# Variants of a minibinder against a Paenibacillus ATP-binding cassette domain-containing protein

Target sequence: MENIYELMNQQPLVKESESPLSVDKFEGHIDLKDVHFRYREVTPVLQGMNLSIRSGEKVAIVGTSGSGKSTVSKLIGRFYDPTQGDILLDGINLKQLPLNQIRDHIGYVFQETFLFGTTVLENIRFGNPSATDEEIITAAKIAYADNFITSLPNGYNTLIGERGIKLSGGQKQRIAIARMFLRNPQIIILDEATSSLDNLSEIEVQQAMESIMKGRTTIAIAHRLSTIRYYDNIVVLKNGRIMETGTYEMLLARREHFYQLVTSERSQYEATTLAN

Starting binder: GEEEARRNRKFAIQALFEMREALSEYESLQLKEDDADSRELRRSARRIRRYLEDYAYIDDDDIEVSRDEANEMNRLHVRFFELVRRKRLERQQ

Modelled complex:
């Protein structure tokens, strides 16, 4: 019944290089060269993608469901290898880098943050298990989280998560950003979809996000087009292919794929606002 | 409803990413021991691989999970991270 499935289950998705190239510091330049990808089926997800992301550049990847957005981020993080083509970090093929270096230098920030059933301190320590308490508190301060944490009943020793005190979405996000400061990656991948309507009350989340992005290459998988206006480059995907690239204003002026996405989102926003 | 389904999707997306990272770290440990924690890690790793494969060909925007499934994914990866961390600390001693 599942012979092929069982055989595929026995293989690791990516393999450590036999002679990995150790690098002391990454600048964060990423190249995708003729990248093709399909999971286990023959239906392609990415179909010949070429993209260069400069060190420190803020790039947004946009597109409709099924366009390949999340797959691009997984390939950059080497959760999978491309079926064809190459992905380079600072000119070095990802396949030649130690997996732990890739993991240490590429960090993910999700909008919805899991809180583990433990203290605030330990929730932040998940970003770097070797971090001292002082490093954790420093990261929390940089993430604009220290003030609310010290206001909790037991401060950093307050239990949170499933059976602990419930935190707001903005508080959870700042804990995630503190984890990211501890990880200190050179490349940050953001799932910033669906920033809540409470953005005005979460000025500190915006400040923390701007702080973690400074000096680091950022790749945002964008679901809300209002959040990417000031990104350096926007990449529009459809059916695994890049359809357009450019700044927000350039793509709007072109009145093609990105324009259609923005116009659709703007119409939905206006309809919701008027219904109030 | 739709709001709960969307919330479950977002949690599943994050859990699948974290499961993938945890599994990679687990595999780097190359555990040879046969104590209780190591046996639990192997069982959990098999379950995690199954989740990753079940959702491997689905765009994040198209993921649909039940509340029970999302809760199971959360408990599994949290416990797995705890065990991986414990094994890593034991080897540093």
């Amino acid at each position: 019944m599942e012979n092929i499935y069982e055989l595929m289950n026995q293989q690791p998705l990516v393999k450590e290089s036999e002679s990995p190239l150790s690098v002391d510091k990454f600048e964060g330049h990423i190249d995708l060269k003729d990248v093709h990808f399909r999971y286990r089926e023959v239906t392609p997800v990415l179909q010949g993608m070429n993209l260069s992301i400069r060190s420190g550049e803020k790039v947004a990847i946009v597109g409709t469901s099924g366009s390949g957005k999340s797959t691009v981020s997984k390939l950059i993080g080497r959760f999978y290898d491309p079926t064809q083509g190459d992905i380079l970090l600072d000119g070095i093929n990802l396949k030649q880098l130690p997996l732990n270096q890739i993991r240490d230098h590429i960090g993910y920030v999700f909008q919805e943050t899991f809180l583990f059933g433990t203290t605030v301190l330990e929730n932040i320590r998940f970003g770097n298990p070797s971090a001292t308490d002082e490093e954790i508190i420093t990261a929390a301060k940089i993430a604009y989280a220290d003030n609310f944490i010290t206001s909790l009943p037991n401060g950093y020793n307050t239990l949170i998560g499933e059976r602990g005190i419930k935190l707001s979405g903005g508080q959870k996000q700042r804990i995630a950003i503190a984890r990211m400061f501890l990880r200190n990656p050179q490349i940050i991948i953001l799932d910033e979809a669906t920033s809540s309507l409470d953005n005005l009350s979460e000025i500190e989340v915006q400040q923390a996000m701007e702080s973690i992005m400074k000096g680091r290459t950022t790749i945002a998988i964008a679901h809300r087009l209002s959040t990417i206006r000031y990104y350096d480059n926007i990449v529009v995907l459809k059916n695994g292919r890049i359809m357009e690239t450019g700044t927000y204003e350039m793509l709007l002026a072109r009145r093609e794929h990105f324009y259609q996405l923005v116009t659709s989102e703007r119409s939905q926003y206006e309809a919701t606002t008027l219904a109030n | 409803g739709e709001e709960e389904a969307r919330r479950n999707r977002k949690f599943a997306i994050q859990a699948l990413f974290e499961m993938r990272e945890a599994l990679s770290e687990y595999e780097s440990l190359q555990l040879k021991e046969d104590d209780a924690d190591s046996r639990e890690l192997r069982r959990s790793a098999r379950r995690i691989r199954r989740y990753l494969e079940d959702y491997a060909y689905i765009d994040d925007d198209d993921i649909e999970v039940s509340r029970d499934e999302a809760n199971e994914m959360n408990r599994l990866h949290v416990r797995f991270f705890e065990l991986v961390r414990r094994k890593r600390l034991e080897r540093q001693q």

Binder helix 1 lies across an aromatic surface formed by target F79, Y108, F110 and F114. Helix 3 meets target F114, F116 and F126, while the preceding binder loop reaches target Y39, R40 and K74. All structures and outcomes here are computed rather than measured, and real binding may differ.

## Helices 1 and 3 at the aromatic surface

E21M replaces a helix 1 glutamate that forms a salt bridge with target R183. Predicted binding is flat, and the starting binder remains the working design. The methionine rests against target F79 and R103, perhaps offsetting the lost charge pair.

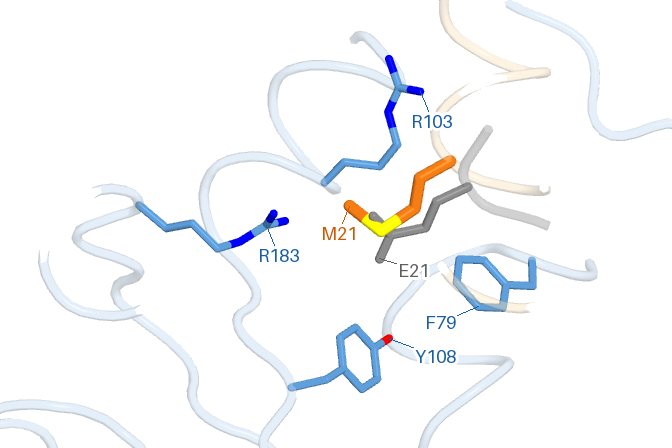
E21M, with the old side chain in gray, the new one in orange, and target F79, R103, Y108 and R183 in blue. Dashes in these pictures mark polar contacts in a single prediction; the discussion ignores those that don't recur across predictions.

N74M changes a helix 3 asparagine lying against target F114. Carrying it, the binder is expected to attach about as firmly, and the mutation is set aside. Methionine keeps that contact, while binder F11 and Q14 lose their packing against the same ring.

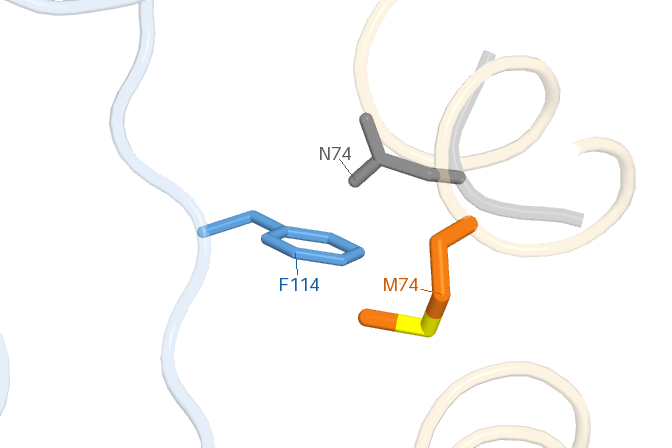
N74M beside target F114.

N74L puts a branched hydrocarbon in place of that asparagine, next to target F114. It produces no net change in modelled binding and is not kept. Leucine also meets the ring, so extra hydrophobicity here seems to offer little.

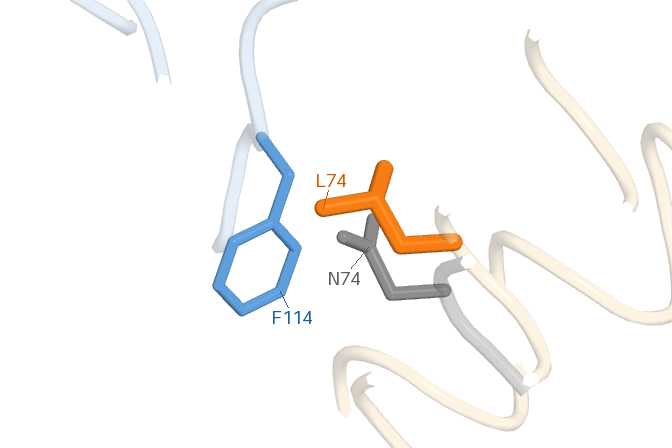
N74L beside target F114.

F17Y adds a hydroxyl to the helix 1 ring seated among target F79, Y108 and F110. With it in place, the binder is predicted to bind better, and this variant becomes the working design. The ring keeps its partners. Binder Q14 gains a hydrogen bond to the target E112 backbone, and binder E18 gains contact with target F114 as binder F11 loses it. The benefit may lie in these adjustments along the helix.

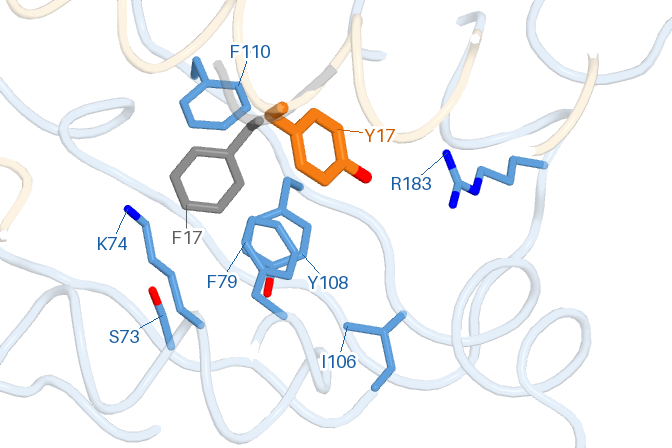
F17Y among target F79, Y108, F110 and R183.

## The binder loop and helices 1 and 2

I58L alters a loop residue that only grazes target Y39 and K74. The calculation suggests poorer binding, so isoleucine stays. Leucine is equally peripheral, but the backbone hydrogen bond to target Y80 passes from binder Y57 to A56, and binder D59 leaves target Y39. The different branching may disturb the loop.

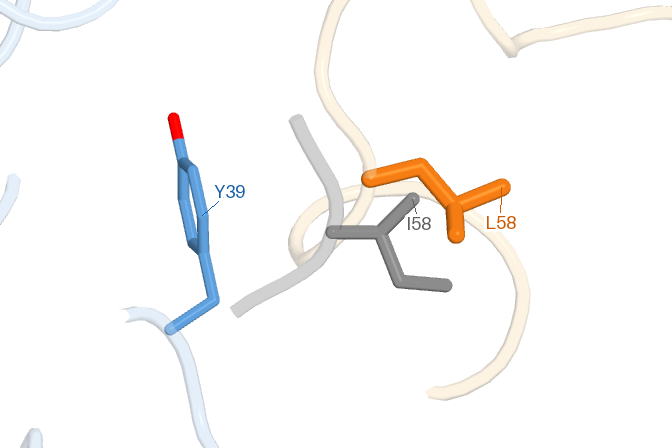
I58L near target Y39.

E21M is now made alongside F17Y, again removing the salt bridge to target R183. Its effect is a large boost in predicted binding, and F17Y/E21M becomes the working design. Methionine lies against target R103 and the binder shifts, pairing its R6 with target E112 and bringing its R7 and K10 onto target F114. Since the mutation was neutral earlier, its value appears to depend on binder Y17, which may stabilize the new pose.

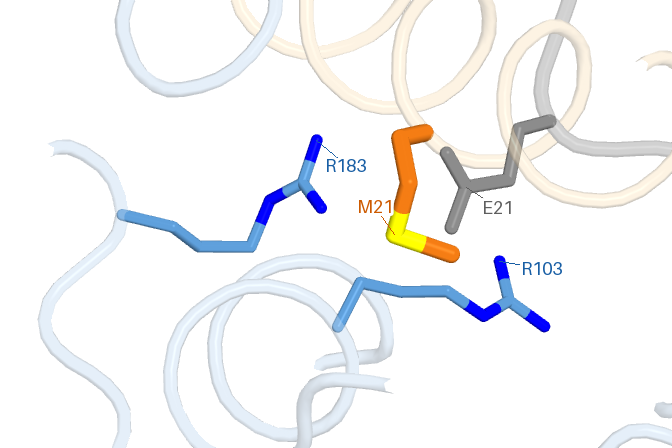
E21M with target R103 and R183.

L52M changes a helix 2 leucine with no consistent target partner. Computed binding is level, and leucine is retained. Methionine merely brushes target L13, probably too lightly to matter.

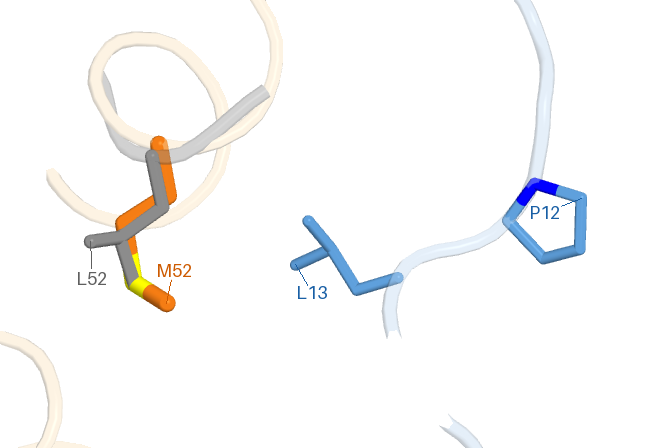
L52M near target P12 and L13.

I58F enlarges the loop isoleucine, which now rests on target R40. The binder is expected to hold about as firmly, and the mutation is dropped. The ring only skims target Y39, R40 and Y80, apparently finding no pocket to fill.

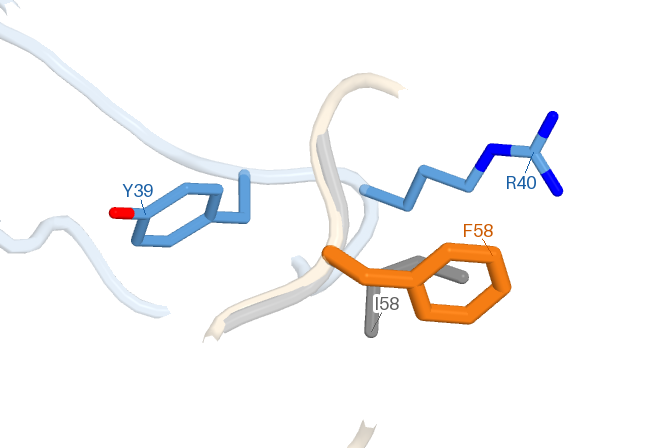
I58F near target Y39 and R40.

R49Y replaces a helix 2 arginine that makes no lasting target contact. Introduced into the working design, it produces a large loss in predicted binding and is rejected. Tyrosine reaches target Q10, the pose moves, and binder R6, R7 and K10 lose their hold on target E112 and F114. The new peripheral contact may favor a less productive orientation.

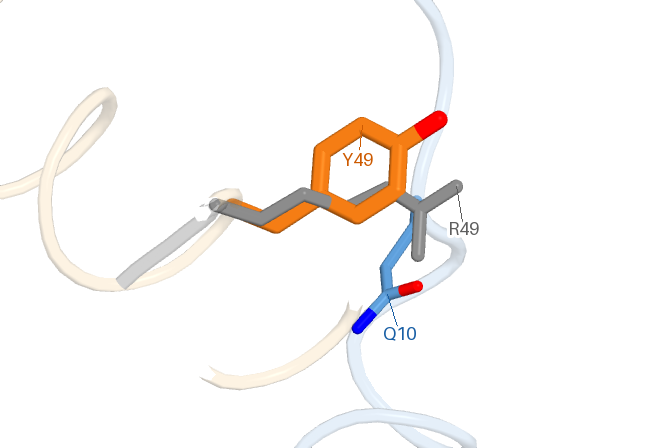
R49Y near target Q10, with the old binder laid onto the new pose.

## The contact face of helix 1

R20I removes an arginine that touches target F79 and R103, close to the latter's positive charge. The variant is predicted to bind about the same and is not carried forward. Isoleucine keeps both contacts without the charge, suggesting that the repulsion costs little.

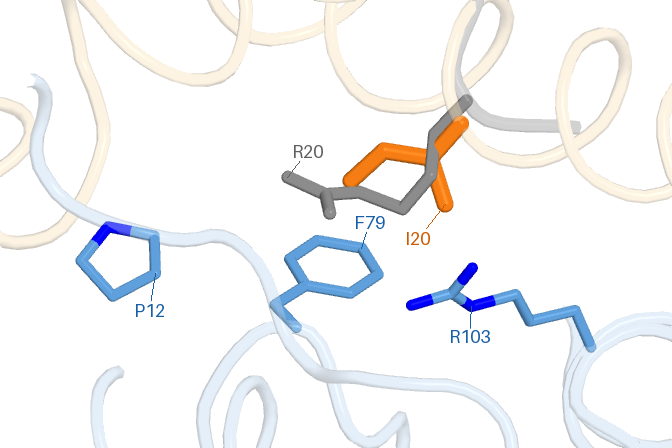
R20I with target P12, F79 and R103.

F11R puts a charged side chain in place of a ring nestled against target F114 and F116. Modelling suggests far poorer binding, so phenylalanine stays. Arginine lies against target E112 instead, and the binder shifts, losing the same R6, R7 and K10 contacts. Aromatic packing here probably helps anchor the helix.

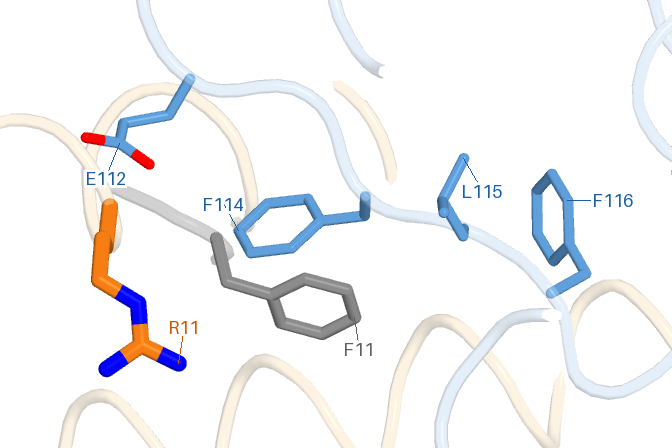
F11R with target E112, F114, L115 and F116.

Q14N shortens a glutamine that contacts target F110 and F114 and hydrogen bonds to the F114 backbone. It sharply reduces expected binding and is discarded. Asparagine still touches both rings but bonds to the target E112 backbone, in a shifted pose that again releases binder R6, R7 and K10. Glutamine's length seems necessary to reach the target F114 backbone.

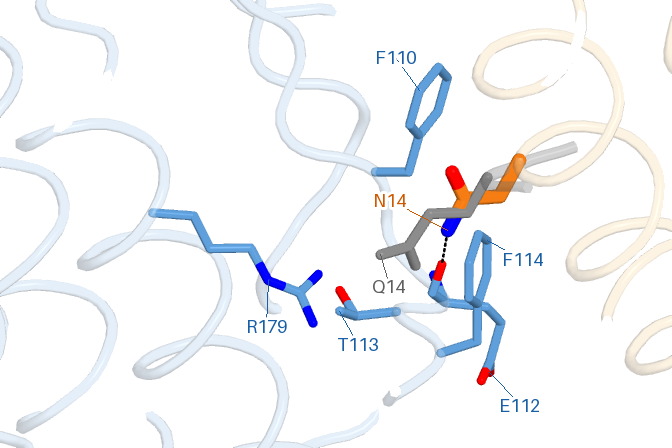
Q14N with target F110, E112, T113 and F114.

## The end of helix 3 and the middle of helix 1

R88V replaces a helix 3 arginine at the fringe of target P129 and S130. Predicted binding is up, and the mutation joins the working design. Valine settles against target S130, where a compact side chain may fit more readily than a long, flexible one.

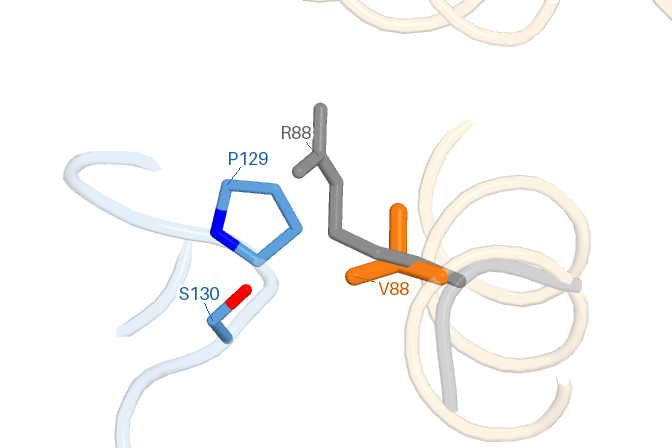
R88V beside target P129 and S130.

Y17D removes the helix 1 ring from target F79, Y108 and F110; in the current pose, this tyrosine also hydrogen bonds to target R183 and the Y108 backbone. The binder is expected to attach far less firmly, and tyrosine is retained. Aspartate forms a salt bridge with target K74 and still touches F79 and F110, but the pose shifts. The charge pair apparently cannot replace the ring and its hydroxyl.

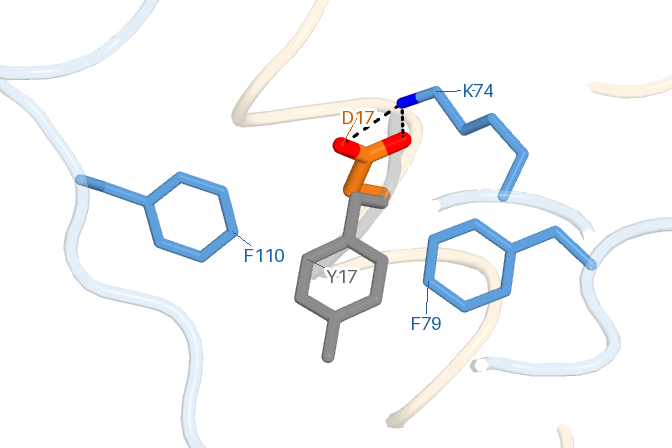
Y17D with target K74, F79 and F110, the old binder laid onto the new pose.

R85Y replaces a helix 3 arginine that lies against target P129 and like-charged R125, and hydrogen bonds to the target backbone at P129 and A131. It produces a large loss in computed binding and is not adopted. Tyrosine bonds to target E122 and touches F126 and P129, while the binder moves and its R6, R7 and K10 contacts are lost. The arginine's backbone bonds likely outweigh any repulsion.

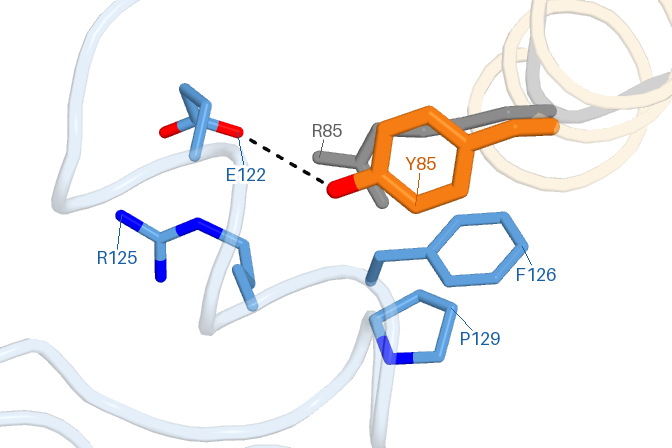
R85Y with target E122, R125, F126 and P129, the old binder laid onto the new pose.

## The whole interface

The best design is F17Y/E21M/R88V, which is predicted to bind far better than the start and has a confidently modelled interface.

Final binder: GEEEARRNRKFAIQALYEMRMALSEYESLQLKEDDADSRELRRSARRIRRYLEDYAYIDDDDIEVSRDEANEMNRLHVRFFELVRRKVLERQQ

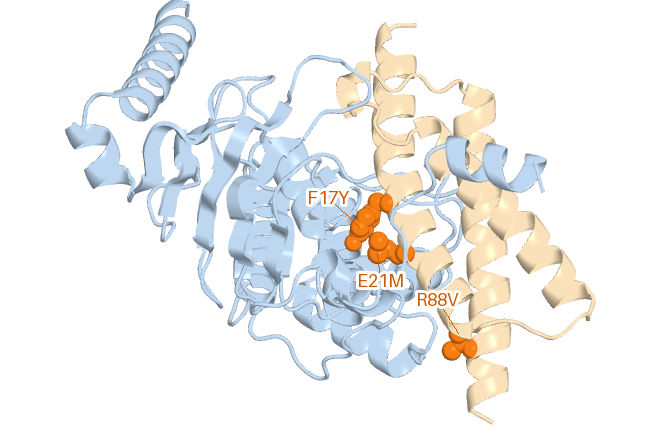
The final complex, with the target in pale blue, the binder in pale orange, and the F17Y/E21M/R88V side chains as orange spheres.

The predictions favor a binder whose helix 1 covers the target's aromatic surface, with phenylalanine at 11, glutamine at 14 to reach the target backbone, and tyrosine at 17 accompanied by methionine at 21. On helix 3, they favor arginine at 85 for backbone hydrogen bonds and a compact valine at 88. Binder positions 20, 52 and 74 tolerate the hydrophobic replacements tried, without benefit.

They disfavor leucine at binder position 58 and, more strongly, arginine at 11, asparagine at 14, aspartate at 17, and tyrosine at 49 or 85. Each large predicted loss comes with a shift that separates binder R6, R7 and K10 from their partners, target E112 and F114, so preserving that seating of helix 1 appears more valuable than adding an isolated contact.